The starting design is a 90-residue minibinder that lays its third strand along a strand of its target, a GerMN domain-containing protein from Micrococcaceae.

Target: MTLFYVAVGDAGKAGPEIGCGDSLVATETGPTEFTNQVEASISALLANDAEELGSSGLRNALAASDLEYVSSMVDGDVVTVRLNGAVSSSGTCDDPRIVEQLKYTAMTAAGTGQAEILVEGEKIEEALSSK

Starting binder: MDYEAEAELNPNGVFTITFDIKDGDKSWNFSIRIDEKLYLILKKNSEKLEEFAEVFASAAKELQEYLKDSDKAAEEIEKLIKEFLKELAQ

Binder S27, N29 and S31 form backbone hydrogen bonds with target V74, S72 and V70, an antiparallel pairing. Nearby binder side chains reach the target's strand, its loop residue N36 and its helix residue E39, while binder E8, N10 and P11 rest against target F34. All structures and effects on binding described here are computed, and none has been tested by experiment. Each mutant is made from, and compared with, the working design, meaning the best binder so far.

First comes F30L, and its predicted consequence for complex formation: no real difference. Binder F30, on the pairing strand, lies against target S71, and leucine does likewise. So modest a contact apparently needs no aromatic ring. F30 stays.

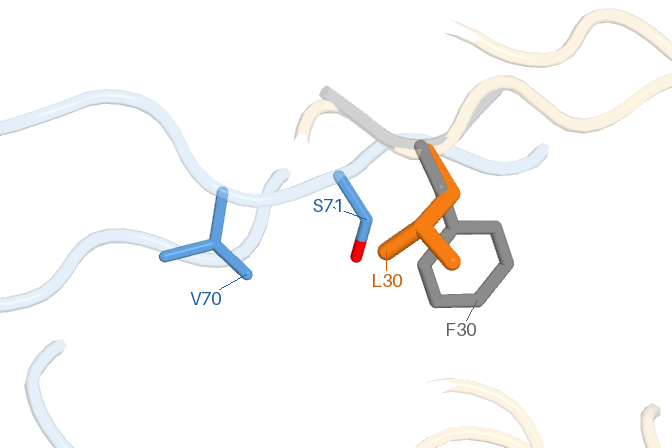
Binder F30L beside target V70 and S71, with the old side chain gray, the new one orange and target residues blue. Throughout, dashed lines are the polar contacts of just the one model drawn; the text follows the consensus of the predictions, so the two can differ.

If E8P and F30H are introduced together, binding is expected to weaken. The original residues touch target F34 and S71, respectively, but the mutant cannot be placed reliably. Proline removes a backbone hydrogen-bond donor from the first strand, and histidine makes position 30 more polar. Either could be responsible, and neither is kept.

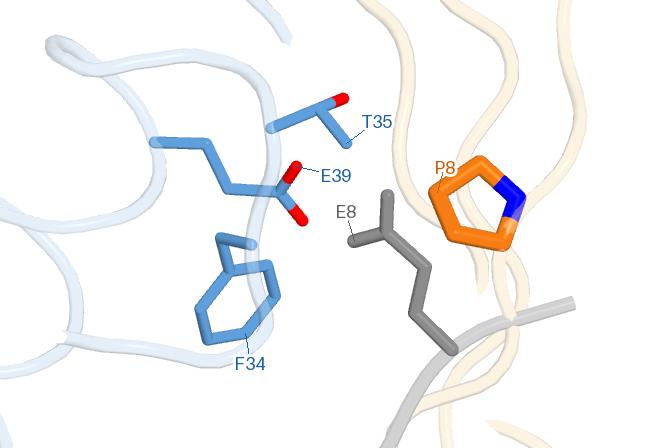
Binder E8P with target F34, T35 and E39.

N29D may leave the binder about as potent as the working design, by prediction. Binder N29 touches target N36 and hydrogen-bonds to Y69. With aspartate, the pose shifts, and the backbone at 29 pairs with target V74 instead of S72, taking the partner of binder S27. Repulsion from target E39 might encourage the slip, with new contacts offsetting those lost. N29 is retained.

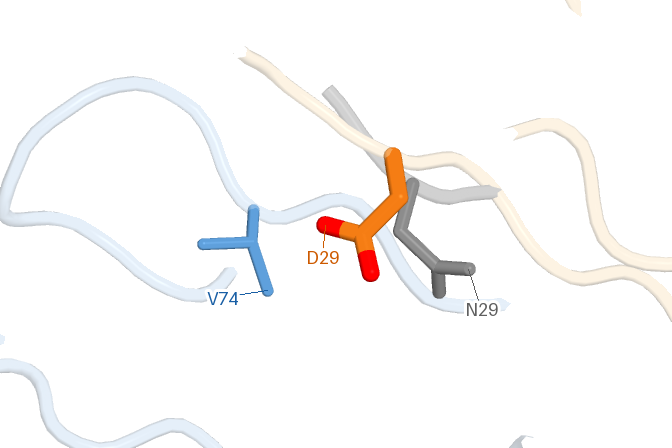
Binder N29D near target V74, with the old binder overlaid on the new pose.

As for K26Y, modelled binding is essentially unaffected. Lysine and tyrosine both lean on target D75 at the end of the paired strands, suggesting that a positive charge is dispensable here. The working design keeps lysine.

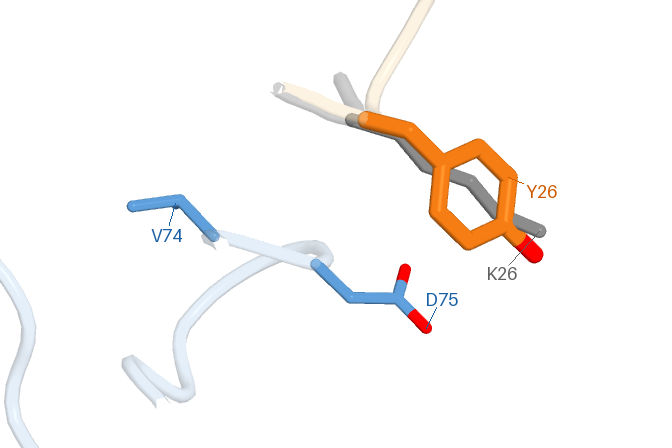
Binder K26Y beside target V74 and D75.

Against the target, the T16N, S27Y, W28D mutant is predicted to perform far worse than the working design. Originally, binder T16 grazes target E39, S27 pairs with V74, and W28 covers M73. No dependable pose emerges for the mutant. Exchanging a broad hydrophobic ring for a small charged group beside methionine is a plausible cause, though the three mutations cannot be separated. All are dropped.

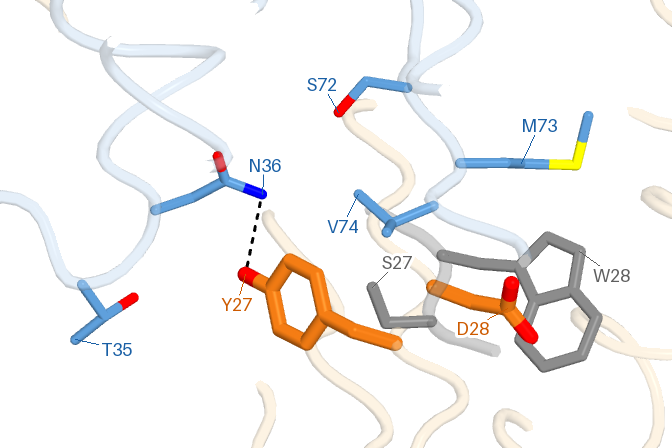
Binder S27Y and W28D with target T35, N36, S72, M73 and V74.

Think of P11Y, F30L and L67S together as neutral for predicted binding. Binder position 11 gives up target F34 and only brushes E33, L30 touches target V70 as well as S71, and helix position 67 has no lasting contact either way. Binder T18 and N29 gain hydrogen bonds to target E39, while binder E8 leaves F34. These changes may cancel, and the set is not adopted.

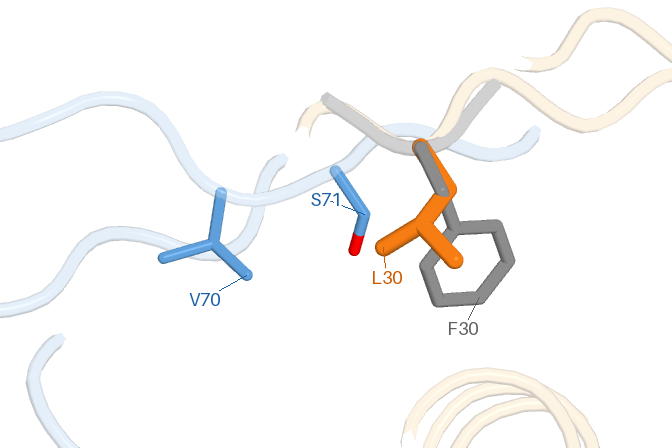
Binder F30L against target V70 and S71.

Next are N10D, S27K and S31T, and their computed effect on complex formation: a loss. Binder N10 normally touches target F34, while S27 and S31 pair with the target strand and S31 also hydrogen-bonds to E39. The mutant's placement is uncertain. An added acid near an acidic surface, or a branched side chain crowding target Y69, could contribute. None is carried forward.

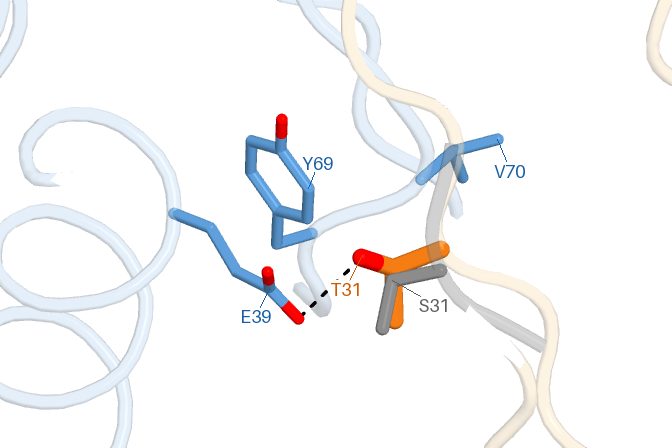
Binder S31T among target E39, Y69 and V70.

If E4G and R33L are introduced, the prediction is that binding will weaken. Binder E4 has no persistent target contact, but R33 forms a salt bridge with target E68 that leucine cannot make. That is the likelier explanation, although the mutant has no reliable pose and glycine could also loosen the first strand. Both are rejected.

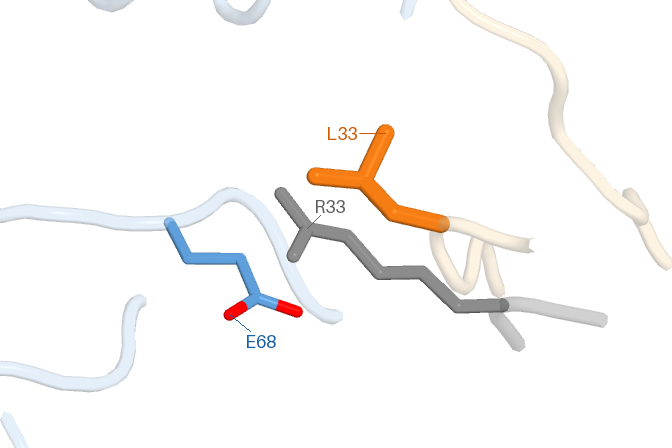
Binder R33L and target E68.

D25Q may leave predicted potency much as it is. Either side chain at this binder loop position only skims target V74, D75 and G76, so its charge seems to matter little. Binder N29 gains a hydrogen bond to target E39 without evident benefit. D25 remains.

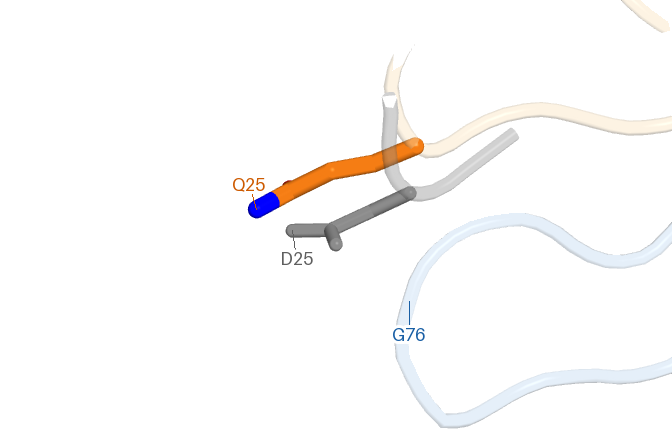
Binder D25Q near target G76.

With T18S, modelled binding improves. On the binder's second strand, threonine scarcely reaches target E39, whereas serine hydrogen-bonds to it, and binder N29 also engages that glutamate. Removing the methyl group may let the hydroxyl approach the carboxylate more easily. Similar bonds appear in earlier mutants without a gain, so they may be only part of the reason. T18S enters the working design.

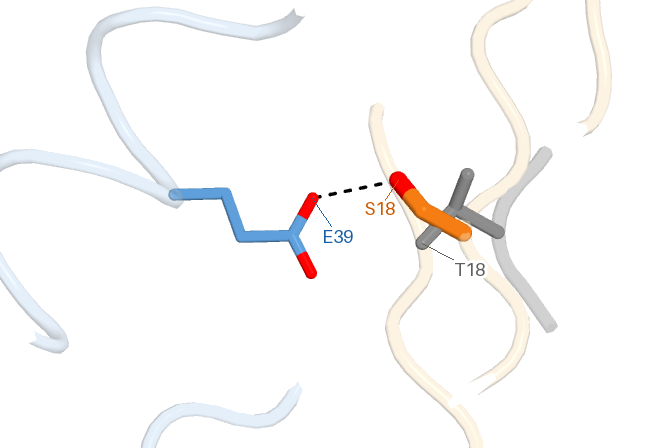
Binder T18S beside target E39.

The S18H, F30M mutant is expected to perform worse against the target than the working design. The pose shifts: histidine bonds to target N36 instead of E39, methionine meets target M73 instead of S71, and binder D20 loses its bond to N36. Histidine may be too bulky for the serine's place, though its effect is not isolated. S18 and F30 stay.

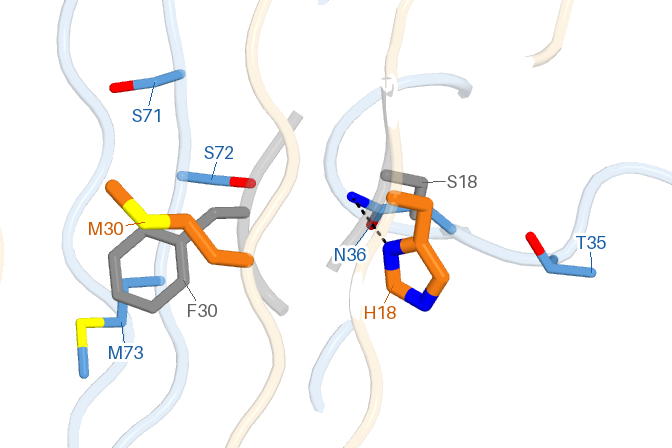
Binder F30M and S18H with target T35, N36, S71, S72 and M73, the old binder overlaid on the new pose.

Regard S31A as a neutral mutation for computed binding. Alanine loses the hydrogen bond to target E39 but still nestles against E39 and Y69 and preserves the backbone pairing with V70. With binder S18 and N29 already serving that glutamate, this hydroxyl appears expendable. Serine is nevertheless retained.

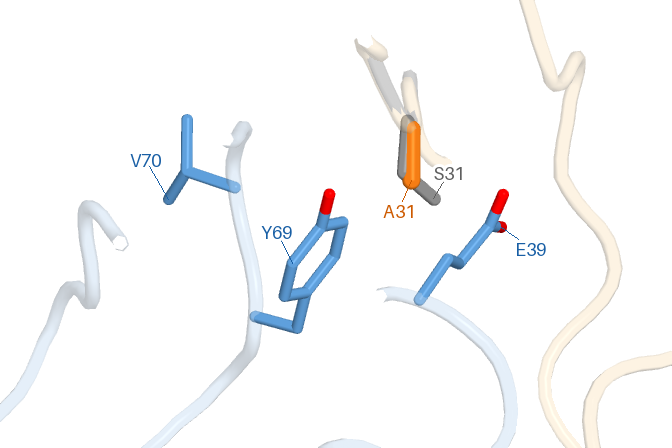
Binder S31A among target E39, Y69 and V70.

Then come E8R and K26R, and their predicted effect on complex formation: little difference. Binder R8 still rests on target F34 and removes a like charge near E39. Binder R26 touches target D75 but lacks the salt bridge that K26 makes in the working design. The effects may offset each other, or both may be small. Neither mutation is kept.

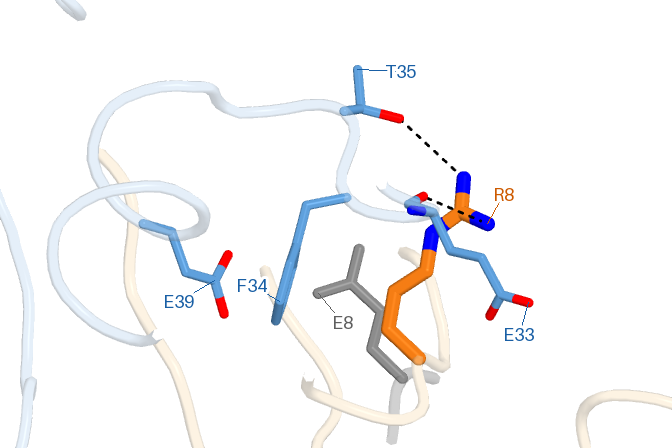
Binder E8R with target E33, F34, T35 and E39.

If P11I and F52M are introduced, binding is expected to improve. Binder P11 touches target F34, S43 and A44, yet isoleucine holds no steady contact, and helix position 52 has none before or after. The benefit may be indirect: binder E8 leaves the vicinity of target E39 to hydrogen-bond with T35, binder N12 meets target F34, and binder S70 meets target M73. Both mutations join the working design.

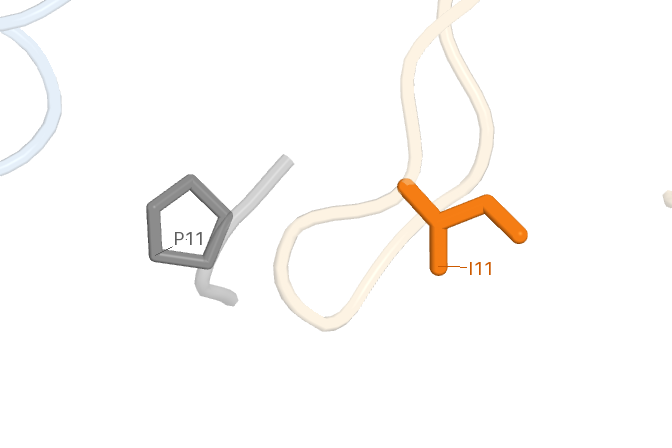
Binder P11I, with the old binder overlaid on the new pose and no target residue close enough to draw.

S18E, S27A and N29F together may render the binder far less potent, according to prediction. Binder S18 and N29 both hydrogen-bond to target E39, and N29 also bonds to Y69. The mutant, which has no trustworthy pose, replaces them with a like charge and a bulky nonpolar ring. That probably matters more than S27A, since position 27 pairs through its backbone. All three are discarded.

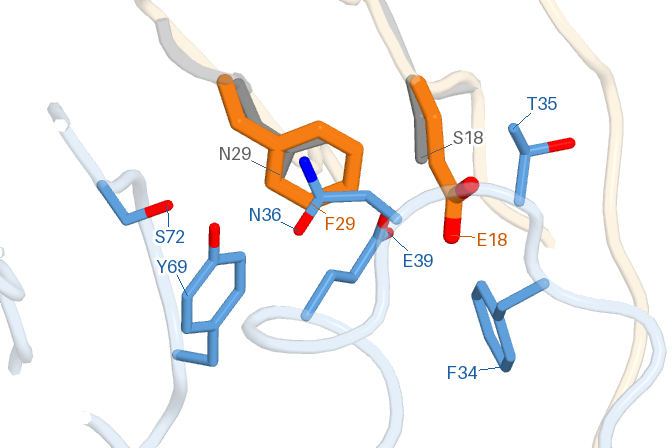
Binder N29F and S18E with target F34, T35, N36, E39, Y69 and S72, the mutant overlaid on the earlier pose.

In the case of K26R with W28I, modelled binding suffers. Arginine again lacks the salt bridge to target D75, and isoleucine still touches target M73 but offers less surface than tryptophan. Because K26R is tolerated alongside E8R, suspicion falls on W28I, though it is not tried alone. K26 and W28 remain.

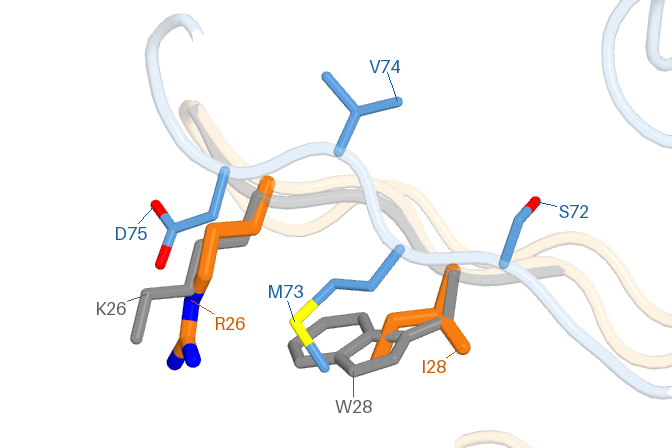
Binder K26R and W28I along target S72, M73, V74 and D75.

Against the target, the E8K, N10R, A74G mutant is predicted to outperform the working design. Binder K8 trades hydrogen bonds with target T35 for contact with F34. Binder R10 keeps F34, adds S43 and hydrogen-bonds to the backbone of target Y69. Helix position 74 loses a faint contact with target R82, while binder S70 gains a bond to target D75. Longer reach and positive charge plausibly suit this acidic target, although no single mutation can be credited. All three are kept.

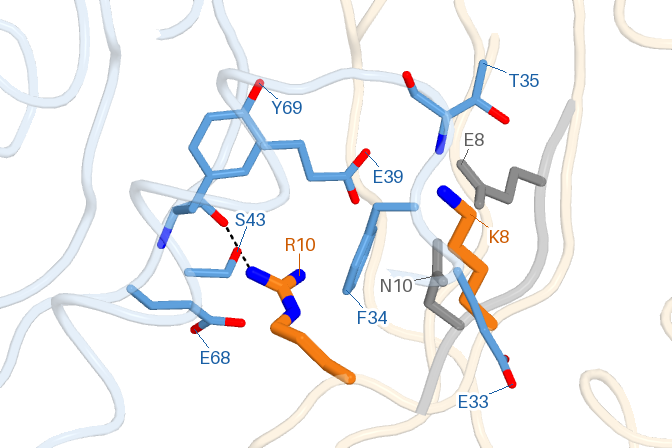
Binder E8K and N10R with target E33, F34, T35, E39, S43, E68 and Y69, the old binder overlaid on the new pose.

Think of D23V with D71E as a predicted upgrade to binding. Binder position 23, on the second strand, has no steady target contact in either form, and helix residue E71 touches target M73 less than D71 does. Other contacts are only lost, so they do not explain the gain. Valine's preference for strands and glutamate's for helices might steady the binder. Both are adopted.

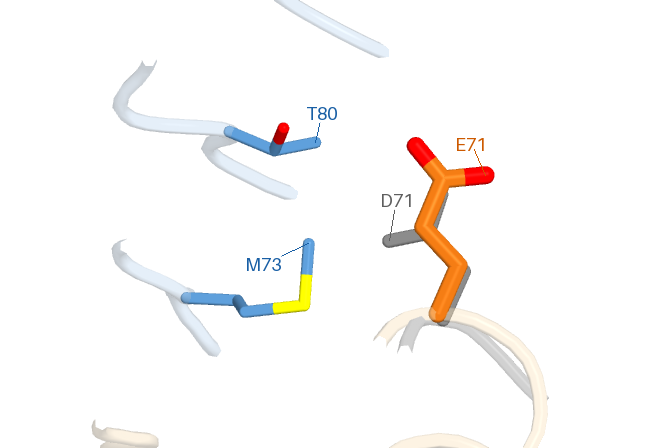
Binder D71E near target M73 and T80.

This last mutant is the best overall, with a confidently modelled interface and predicted binding far better than at the start. It carries E8K, N10R, P11I, T18S, D23V, F52M, D71E and A74G.

Final binder: MDYEAEAKLRINGVFTISFDIKVGDKSWNFSIRIDEKLYLILKKNSEKLEEMAEVFASAAKELQEYLKDSEKAGEEIEKLIKEFLKELAQ

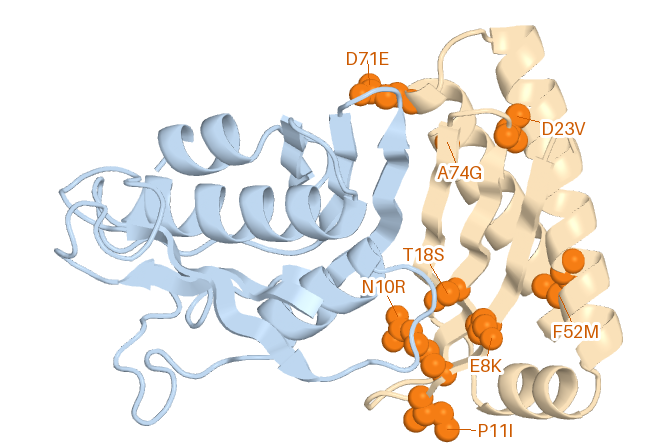
The final complex, with the target pale blue, the binder pale orange and side chains that differ from the start as orange spheres.

The predictions favor a binder that pairs positions 27, 29 and 31 with target V74, S72 and V70, and offers target E39 compact hydrogen-bond donors, notably S18 and N29. They also favor retaining binder W28 as a broad hydrophobic cover for target M73 and binder R33 as a positive partner for target E68. Binder D20 bonds to target N36, and binder K26 and S70 attend target D75.

There is latitude for glutamine at binder position 25, tyrosine at 26, leucine at 30 and alanine at 31. Basic residues at 8 and 10 accompany a predicted gain, though their contacts are not prominent in the final complex. The things to avoid, judging from combined mutations, are bulky or acidic residues at 18, a nonpolar ring at 29, a smaller or charged residue at 28, and loss of the positive charge at 33.